A phenylalanine, set in a loop between a threonine and an aspartate, was the most distinctive residue of this site on a LuxR family transcriptional regulator. The site also included charged loops and a helix bearing aliphatic side chains and an arginine.

Target sequence: MIRVVLVDDQPLVRTGIRALLERADDVEVVGEAADGREGVALVRRVRPDVVLMDLQMPVLDGIAATRRIVADPAPGSGPPDGARSATGADGAAPGPRVVVLTTFDDDANLFAALRAGASGFLLKDASPDELRGAVRTAAAGDALLSPAVTARVVAQAVDAGRRDDALVAAVADRLTDREREVLAHVGRGLTNDEIGAVLFMSPATARTHVGRVLAKLGVRDRAGLVVVAYETGLVRPGTPPR

The starting minibinder had 67 residues: SEEAVRRLTRAFEERAGEARARFVRKMEAYARAGGEEAEEEARLDRLDYPIQMLILILNYLKKLRQL

In silico complex, binder last:
């Protein structure tokens, strides 16, 4: 059972999204919040698997809320129920995955949301199947970065002359040539299937390389690798969407 | 501004048209497949589509108020 928290300032939007999600047998909406401050407090209390986070809210916006949720040092991000007691809690899951809800014309601050630790983006007008699939993908620890959204995020990125020299060095020193190729394609928004096709490897092998890159760079998830690829210069803004 | 409103409205109309077109294609596919499973999927999608439309409209109206 994937436990979801919805954070959006529009009550009817939350009701609609809940109705669409709960048609899936493996998804449960365990809480709702109307603003970022309430959302942060709720996530800390409930410890969901996935947070669907609207960006434009009063009180505390979705980028600030995302940053607070991801930065929370609390151990054990699993649900607060008897299952943890029964298992002994030594298999604690990663922290909640934040998926940002956006509209196609809301290009502002998408890169900032990734830098805050968002695991991906989902259009609010996505099809019901896409909405349910996105929750499953995020819960599995995969990024929700379509090529079209990734291209828009990259186009918004401002390389204001800042480059993380330590991160550039880590990419150069710790990654193999093959791993750098994989990282570059992750930055372009390619899936493991697409990376496999381009680099002539199986999707399973591409997944293994992504996992090694995450471990070697100390990056939490695939969305964080997009940030790394862009900030190290492996990927440049303006790459056309597929 | 007038141009910002026009741009937002055009974008909304494009997204709504795409959602409708996708829904229609799904209904046609279910009709071609036939059978109990396809009928249940069609029933569920007919419930889901108005909800998707409502979310789209509500987000459009929210953005209009911000202009």
């Amino acid at each position: 059972m994937i436990r979801v928290v919805l954070v959006d300032d529009q009550p009817l939007v939350r009701t609609g999204i809940r109705a669409l999600l709960e048609r899936a047998d493996d998804v449960e909406v365990v809480g709702e919040a109307a603003d970022g401050r309430e959302g942060v407090a709720l996530v800390r209390r409930v410890r969901p698997d996935v947070v669907l986070m609207d960006l434009q809210m009063p009180v505390l916006d979705g980028i600030a809320a995302t940053r607070r949720i991801v930065a929370d040092p609390a151990p054990g991000s699993g649900p607060p129920d008897g299952a943890r007691s029964a298992t002994g809690a030594d298999g604690a899951a990663p922290g909640p995955r934040v998926v940002v809800l956006t509209t196609f014309d809301d290009d502002a601050n998408l890169f900032a949301a990734l830098r805050a630790g968002a695991s991906g983006f989902l259009l609010k007008d996505a099809s019901p199947d896409e909405l349910r699939g996105a929750v499953r993908t995020a819960a599995a620890g995969d990024a929700l970065l379509s090529p079209a959204v990734t291209a828009r995020v990259v186009a918004q990125a401002v390389d204001a002359g800042r480059r993380d020299d330590a991160l550039v060095a880590a990419v150069a020193d710790r990654l193999t040539d093959r791993e750098r190729e994989v990282l570059a394609h992750v930055g372009r928004g390619l899936t493991n299937d697409e990376i496999g096709a381009v680099l002539f490897m199986s999707p399973a092998t591409a997944r293994t390389h992504v996992g090694r890159v995450l471990a070697k760079l100390g990056v939490r998830d695939r969305a964080g690798l997009v940030v790394v690829a862009y900030e190290t210069g492996l990927v440049r803004p303006g790459t056309p969407p597929r | 501004s007038e141009e910002a409103v026009r741009r937002l409205t055009r974008a909304f109309e494009e997204r709504a048209g795409e959602a409708r077109a996708r829904f229609v294609r799904k209904m046609e596919a279910y009709a071609r497949a036939g059978g109990e499973e396809a009928e249940e999927e069609a029933r569920l999608d007919r419930l889901d589509y108005p909800i998707q439309m409502l979310i789209l409209i509500l987000n459009y109206l929210k953005k209009l108020r911000q202009l």

All structures and effects on binding were computed rather than measured. Each design was made by editing the baseline, the best binder so far. Residues below belong to the binder unless assigned to the target.

## Design 1: Arg15 and Lys63

The edits p.Arg15Ile + p.Lys63Leu removed positive charges. Arg15 had touched target Phe104 and paired with target Asp125, while Lys63 had touched target Thr103 and paired with target Asp105. Predicted binding was far weaker. The binder could not be placed reliably, perhaps because aliphatic side chains left those carboxylates without polar partners.

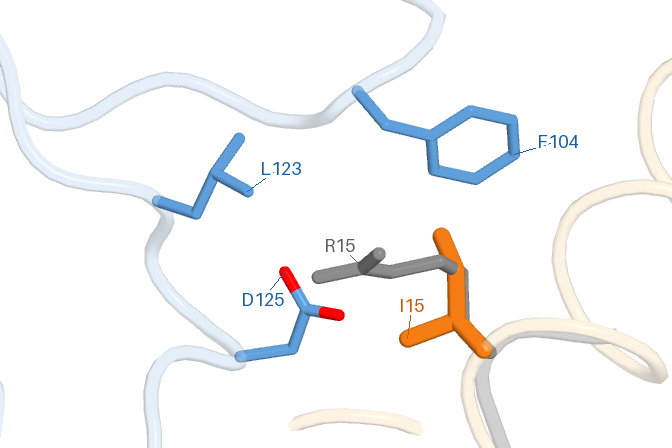
The edit p.Arg15Ile is overlaid on the earlier pose, with the old side chain gray, the new one orange, and target Phe104, Leu123 and Asp125 blue. Here and below, any dashes link polar atoms that lie close in one sampled model; the text counts only contacts that most of the models share.

## Design 2: Ala11, Ala19 and Ile57

Of the residues replaced in p.Ala11Lys + p.Ala19His + p.Ile57Tyr, only Ala11 had a steady contact, with target Phe104. The modelled interface improved, and this became the baseline. Lys11 added a salt bridge to target Asp105, His19 hydrogen-bonded to the backbone and side chain of target Asp125, and Tyr57 found no lasting partner. Engaging the acidic loops probably helped, although no edit was isolated.

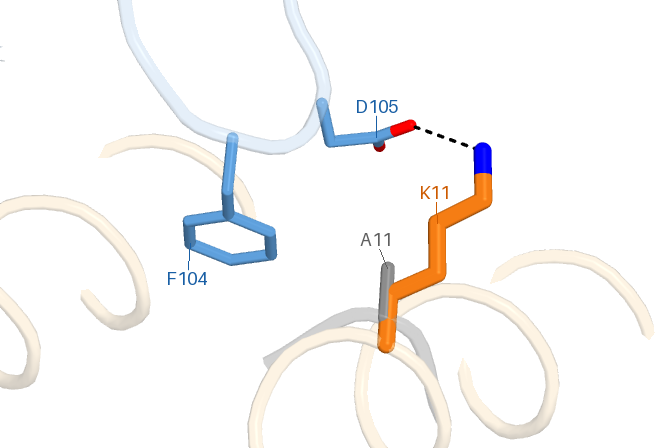
The edit p.Ala11Lys is shown beside target Phe104 and Asp105.

## Design 3: Leu8, Phe12 and Tyr60

Next, p.Leu8Phe + p.Phe12Lys + p.Tyr60Arg changed residues surrounding target Phe104, with Leu8 also reaching target Asp105. The edits were predicted to destabilize the complex greatly. No dependable pose emerged. Exchanging aromatic rings for charges plausibly dismantled the nonpolar shelter around the target's phenylalanine.

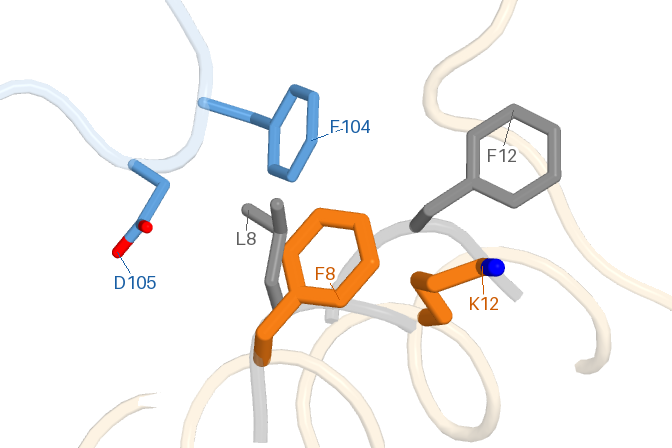
The edits p.Leu8Phe + p.Phe12Lys are overlaid on the earlier pose near target Phe104 and Asp105.

## Design 4: Asn59 and Lys62

Before p.Asn59Tyr + p.Lys62Leu, Asn59 had hydrogen-bonded to target Gln10, and Lys62 had bonded to target Asp9, Asp54 and the Gln56 backbone. By the model, this design was much less likely to bind. Tyr59 formed hydrogen bonds to target Thr103 and Asp105, but Leu62 merely rested against target Gln10, and Tyr60 left target Phe104. Lost salt bridges, crowding by the new ring, or both may have been responsible.

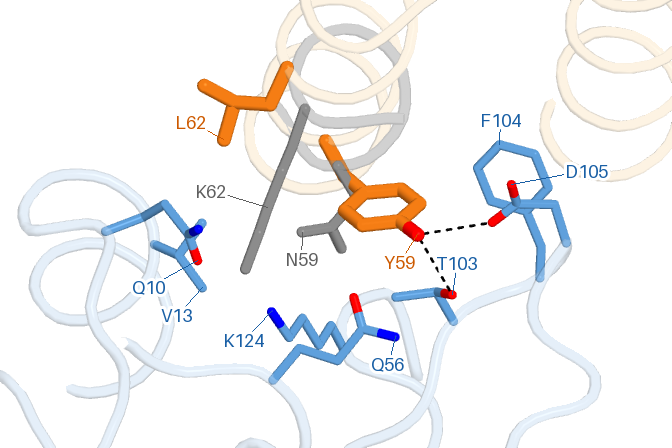
The edits p.Asn59Tyr + p.Lys62Leu appear among target Gln10, Gln56, Thr103, Phe104 and Asp105.

## Design 5: Arg22 and Gln52

The pair p.Arg22Gln + p.Gln52Asp replaced an arginine that grazed target Ser127 and Glu130 and a glutamine hydrogen-bonded to the backbone of target Asp125. It was predicted to impair binding severely, and the binder's placement became uncertain. A likely reason was that aspartate lacks glutamine's hydrogen-bond donor and brought negative charge toward an acidic loop.

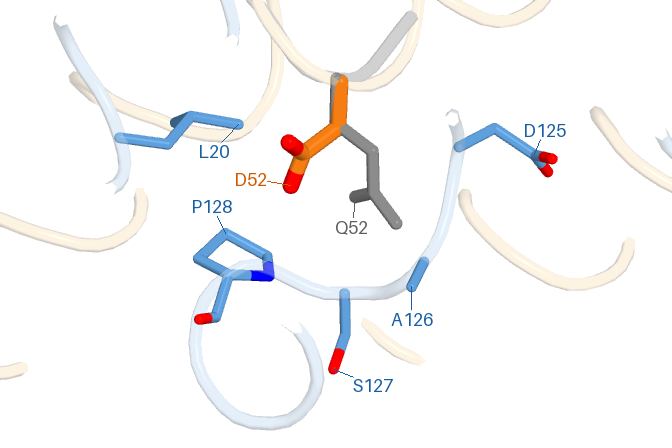
The edit p.Gln52Asp is overlaid on the earlier pose near target Leu20, Asp125 and Pro128.

## Design 6: Ile51 and Tyr60

In p.Ile51Met + p.Tyr60Trp, the original isoleucine had lain against target Gly16 and Leu20, and the tyrosine against target Phe104. The modelled interface deteriorated sharply. Both replacements kept those partners, and Lys63 gained contact with target Thr103, so the contacts did not explain the result.

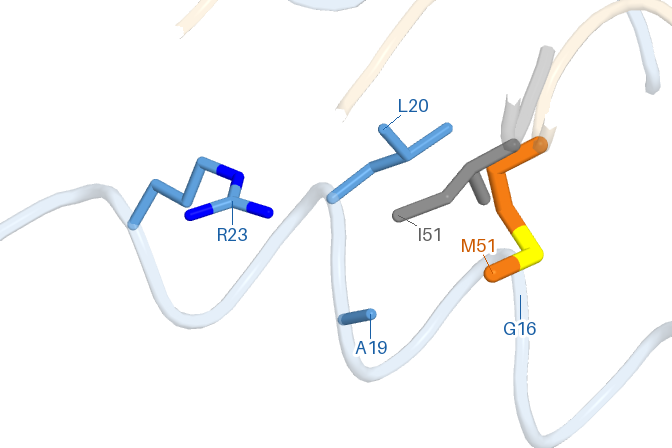
The edit p.Ile51Met is shown against target Gly16, Ala19, Leu20 and Arg23.

## Design 7: Arg46 and Leu47

The edits p.Arg46Lys + p.Leu47Arg lay where Arg46 had no regular partner and Leu47 only brushed target Arg23. Predicted binding was stronger, and both were carried forward. Neither new residue held a contact, but Glu41 and Asp45 now formed salt bridges with target Arg23, and Leu44 settled against it. The benefit therefore seemed indirect.

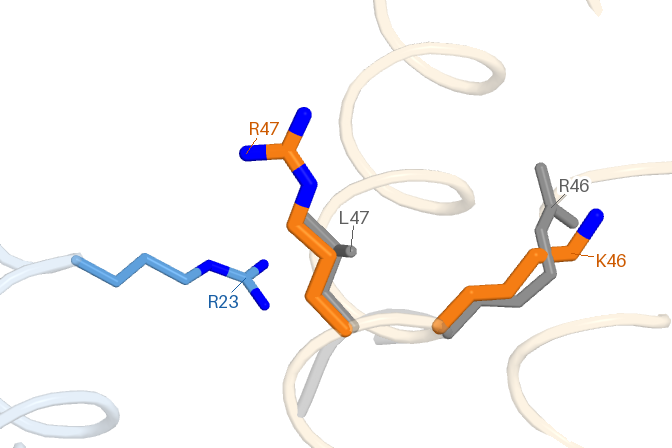
The edits p.Arg46Lys + p.Leu47Arg appear with target Arg23.

## Design 8: His19 and Leu44

With p.His19Ala + p.Leu44Glu, the binder exchanged a histidine bonded to target Asp125 and a leucine lying against target Arg23. The pair was predicted to destabilize the complex. Neither replacement engaged the target steadily, and Tyr60 lost target Phe104. The missing hydrogen bonds or leucine packing could each have contributed.

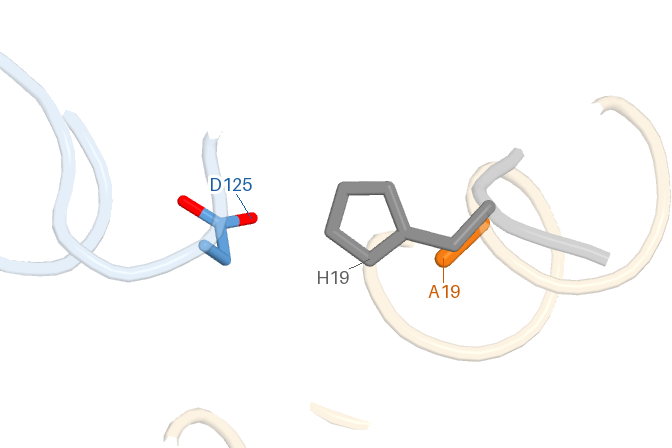
The edit p.His19Ala is shown beside target Asp125.

## Design 9: Lys11 and Leu44

Before p.Lys11Ser + p.Leu44Phe, Lys11 had touched target Phe104, and Leu44 had met target Arg23 through packing and a backbone hydrogen bond. The model rated binding less likely. Both partners remained, but that bond disappeared, as did Asp45's salt bridge and Ile55's contact with target Ile17. The larger ring may have disturbed the arrangement around target Arg23.

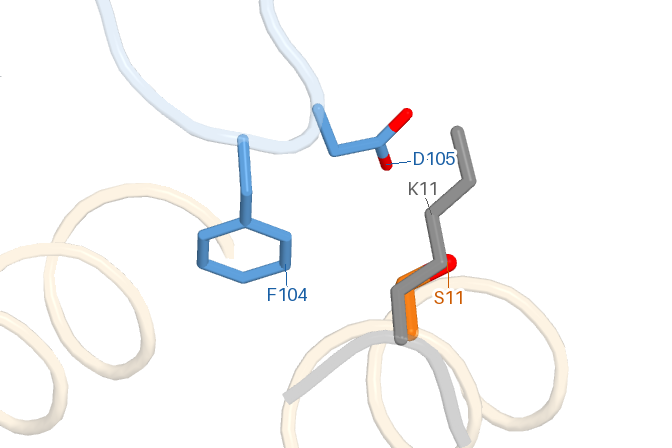
The edit p.Lys11Ser appears with target Phe104 and Asp105.

## Design 10: Ile55 and Tyr60

The edits p.Ile55Val + p.Tyr60Leu shortened an isoleucine touching target Gly16, Ile17 and Lys124 and replaced the ring beside target Phe104. Predicted binding was weaker. Leu60 kept its partner, but Val55 reached only target Lys124, and Asn59 lost its hydrogen bond to target Gln10. Valine was probably too short to reach the target helix.

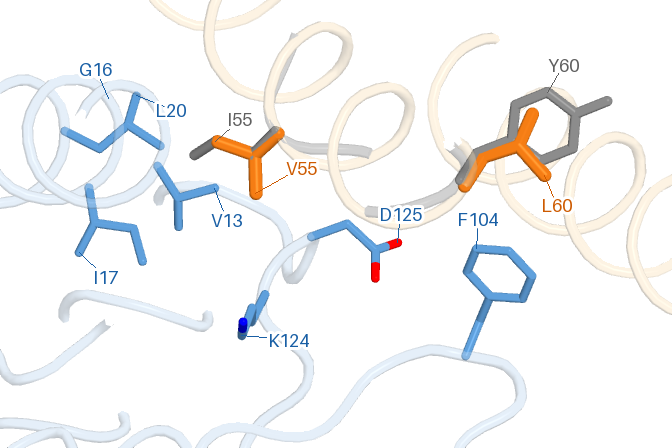
The edits p.Ile55Val + p.Tyr60Leu are shown with target Gly16, Ile17, Phe104 and Lys124.

## Design 11: Glu41 and Lys63

In p.Glu41Leu + p.Lys63Arg, the outgoing glutamate had paired with target Arg23, while the lysine had skimmed target Gln56, Thr103, Asp105 and Asp106. Predicted binding was essentially unchanged, and the baseline stood. Leu41 only grazed target Arg23, whereas Arg63 paired with target Asp105, so one salt bridge may have offset the other.

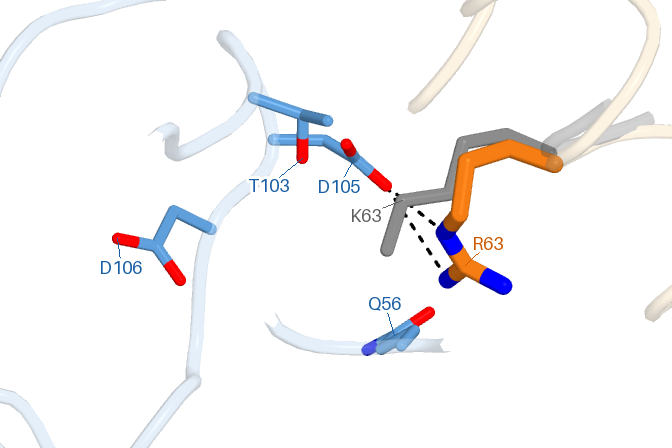
The edit p.Lys63Arg appears among target Gln56, Thr103, Asp105 and Asp106.

## Design 12: Leu54 and Asn59

Next came p.Leu54Met + p.Asn59Thr. Leu54 had no persistent contact, while Asn59 had bonded to target Gln10 and touched target Thr103 and Lys124. The edits were predicted to improve binding and entered the baseline. Thr59 lay against target Thr103 and Phe104, Met54 brushed target Leu12 and Gly16, and Leu58 gained a backbone hydrogen bond with target Gln10. A compact, branched residue may have fitted position 59 better, though methionine could have contributed.

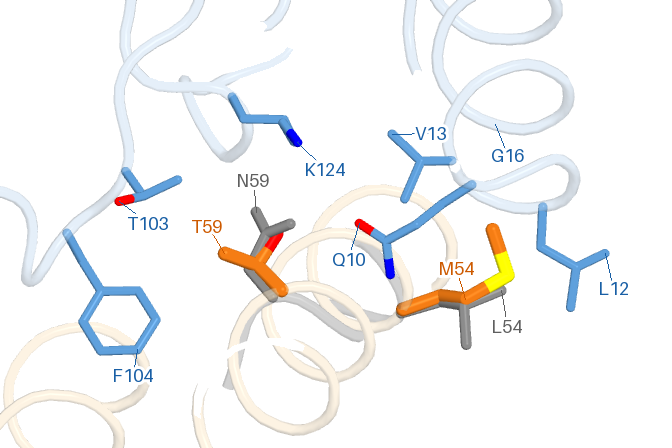
The edits p.Leu54Met + p.Asn59Thr are shown with target Gln10, Leu12, Gly16, Thr103 and Phe104.

## Design 13: Leu44 and Ile51

The pair p.Leu44Tyr + p.Ile51Ser altered the leucine beside target Arg23 and the isoleucine covering target Gly16 and Leu20. Predicted binding was much weaker, with no trustworthy pose. Serine probably could not cover the nonpolar surface around the target's glycine, and tyrosine's bulk may have added to the cost.

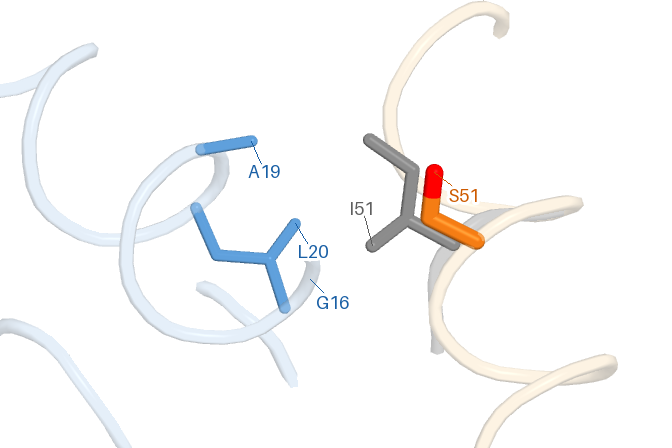
The edit p.Ile51Ser is overlaid on the earlier pose near target Gly16, Ala19 and Leu20.

## Design 14: Arg15 and Gln66

Before p.Arg15His + p.Gln66Thr, Arg15 had touched target Phe104 and paired with target Asp125, while Gln66 had scarcely reached target Gln56. The modelled interface fared about the same, so neither edit was kept. Thr66 had no steady partner, but His15 touched target Phe104 and Leu123 and hydrogen-bonded to target Asp125. A hydrogen bond apparently could substitute for the salt bridge.

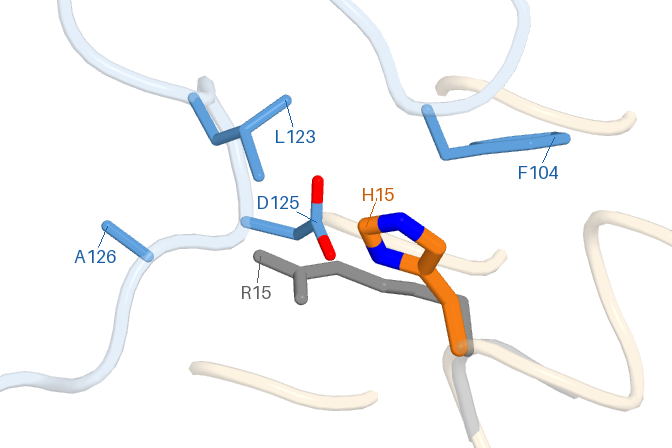
The edit p.Arg15His appears beside target Phe104, Leu123 and Asp125.

## Design 15: Asp48 and Leu58

The edits p.Asp48Trp + p.Leu58His replaced an aspartate bridging target Arg23 and Arg132 and a leucine against target Leu12 and Val13. The modelled interface deteriorated. Trp48 touched target Leu20, Arg23 and Pro128 without pairing charges, and His58 lost target Val13. Lys26 and Asp45 also lost salt bridges, although Lys11 regained one. Poorer charge complementarity was a plausible cause.

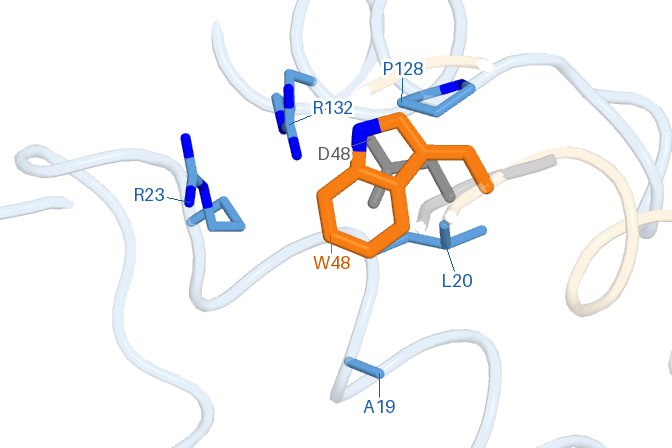
The edit p.Asp48Trp is shown among target Leu20, Arg23, Pro128 and Arg132.

## Design 16: Arg22 and Thr59

In p.Arg22Asp + p.Thr59Val, the arginine had contacted target Ser127, and the threonine target Thr103 and Phe104. Predicted binding held roughly level, leaving the baseline in place. Asp22 made no steady contact, while Val59 kept threonine's partners and added target Lys124. Shape thus seemed more important than the hydroxyl at position 59.

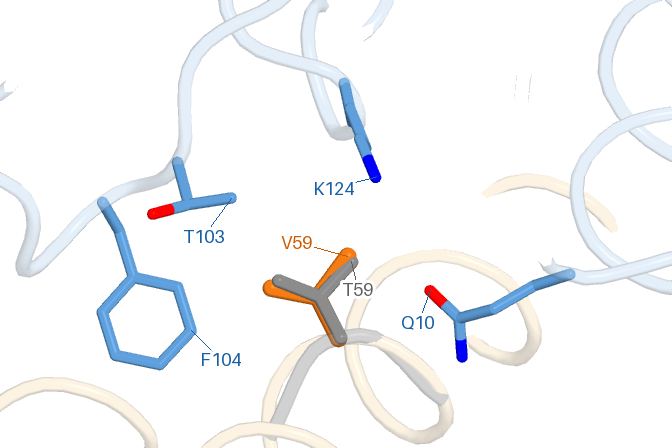
The edit p.Thr59Val appears with target Gln10, Thr103, Phe104 and Lys124.

## What the predictions favored

Design 12 was the best overall, with far stronger predicted binding than the start. It carried p.Ala11Lys + p.Ala19His + p.Arg46Lys + p.Leu47Arg + p.Leu54Met + p.Ile57Tyr + p.Asn59Thr.

Final sequence: SEEAVRRLTRKFEERAGEHRARFVRKMEAYARAGGEEAEEEARLDKRDYPIQMMILYLTYLKKLRQL

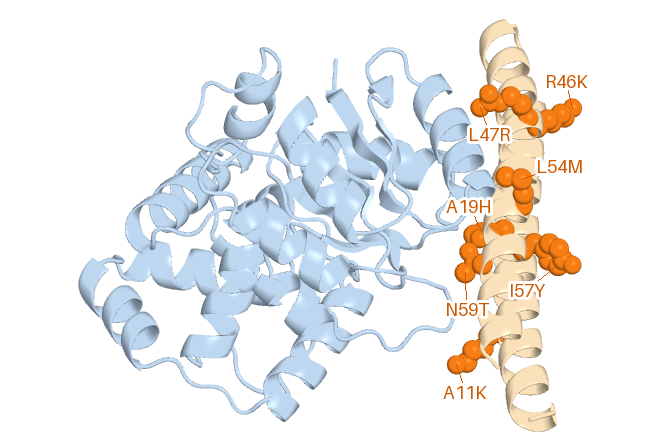
The final complex is shown with the target pale blue, the binder pale orange, and side chains differing from the start as orange spheres.

Because edits came in groups, preferences at single positions remained inferences. The predictions favored enclosing target Phe104 with Leu8, Lys11, Phe12, Tyr60 and a small branched residue at 59, while aliphatic Ile51, Ile55 and Leu58 covered the target helix. Around this core, they favored hydrogen-bond donors at 15, 19 and 52 for target Asp125, lysine at 62 for target Asp9 and Asp54, and a basic residue at 63 near target Asp105. Acids at 45 and 48, beside Leu44, suited the target's arginines.

The predictions argued against making these polar anchors hydrophobic, placing charges at 12, 52 or 60, shrinking 51 or 55, or putting an acid or aromatic ring at 44. Even conservative replacements of Ile51 and Tyr60, made together, were predicted to impair binding greatly.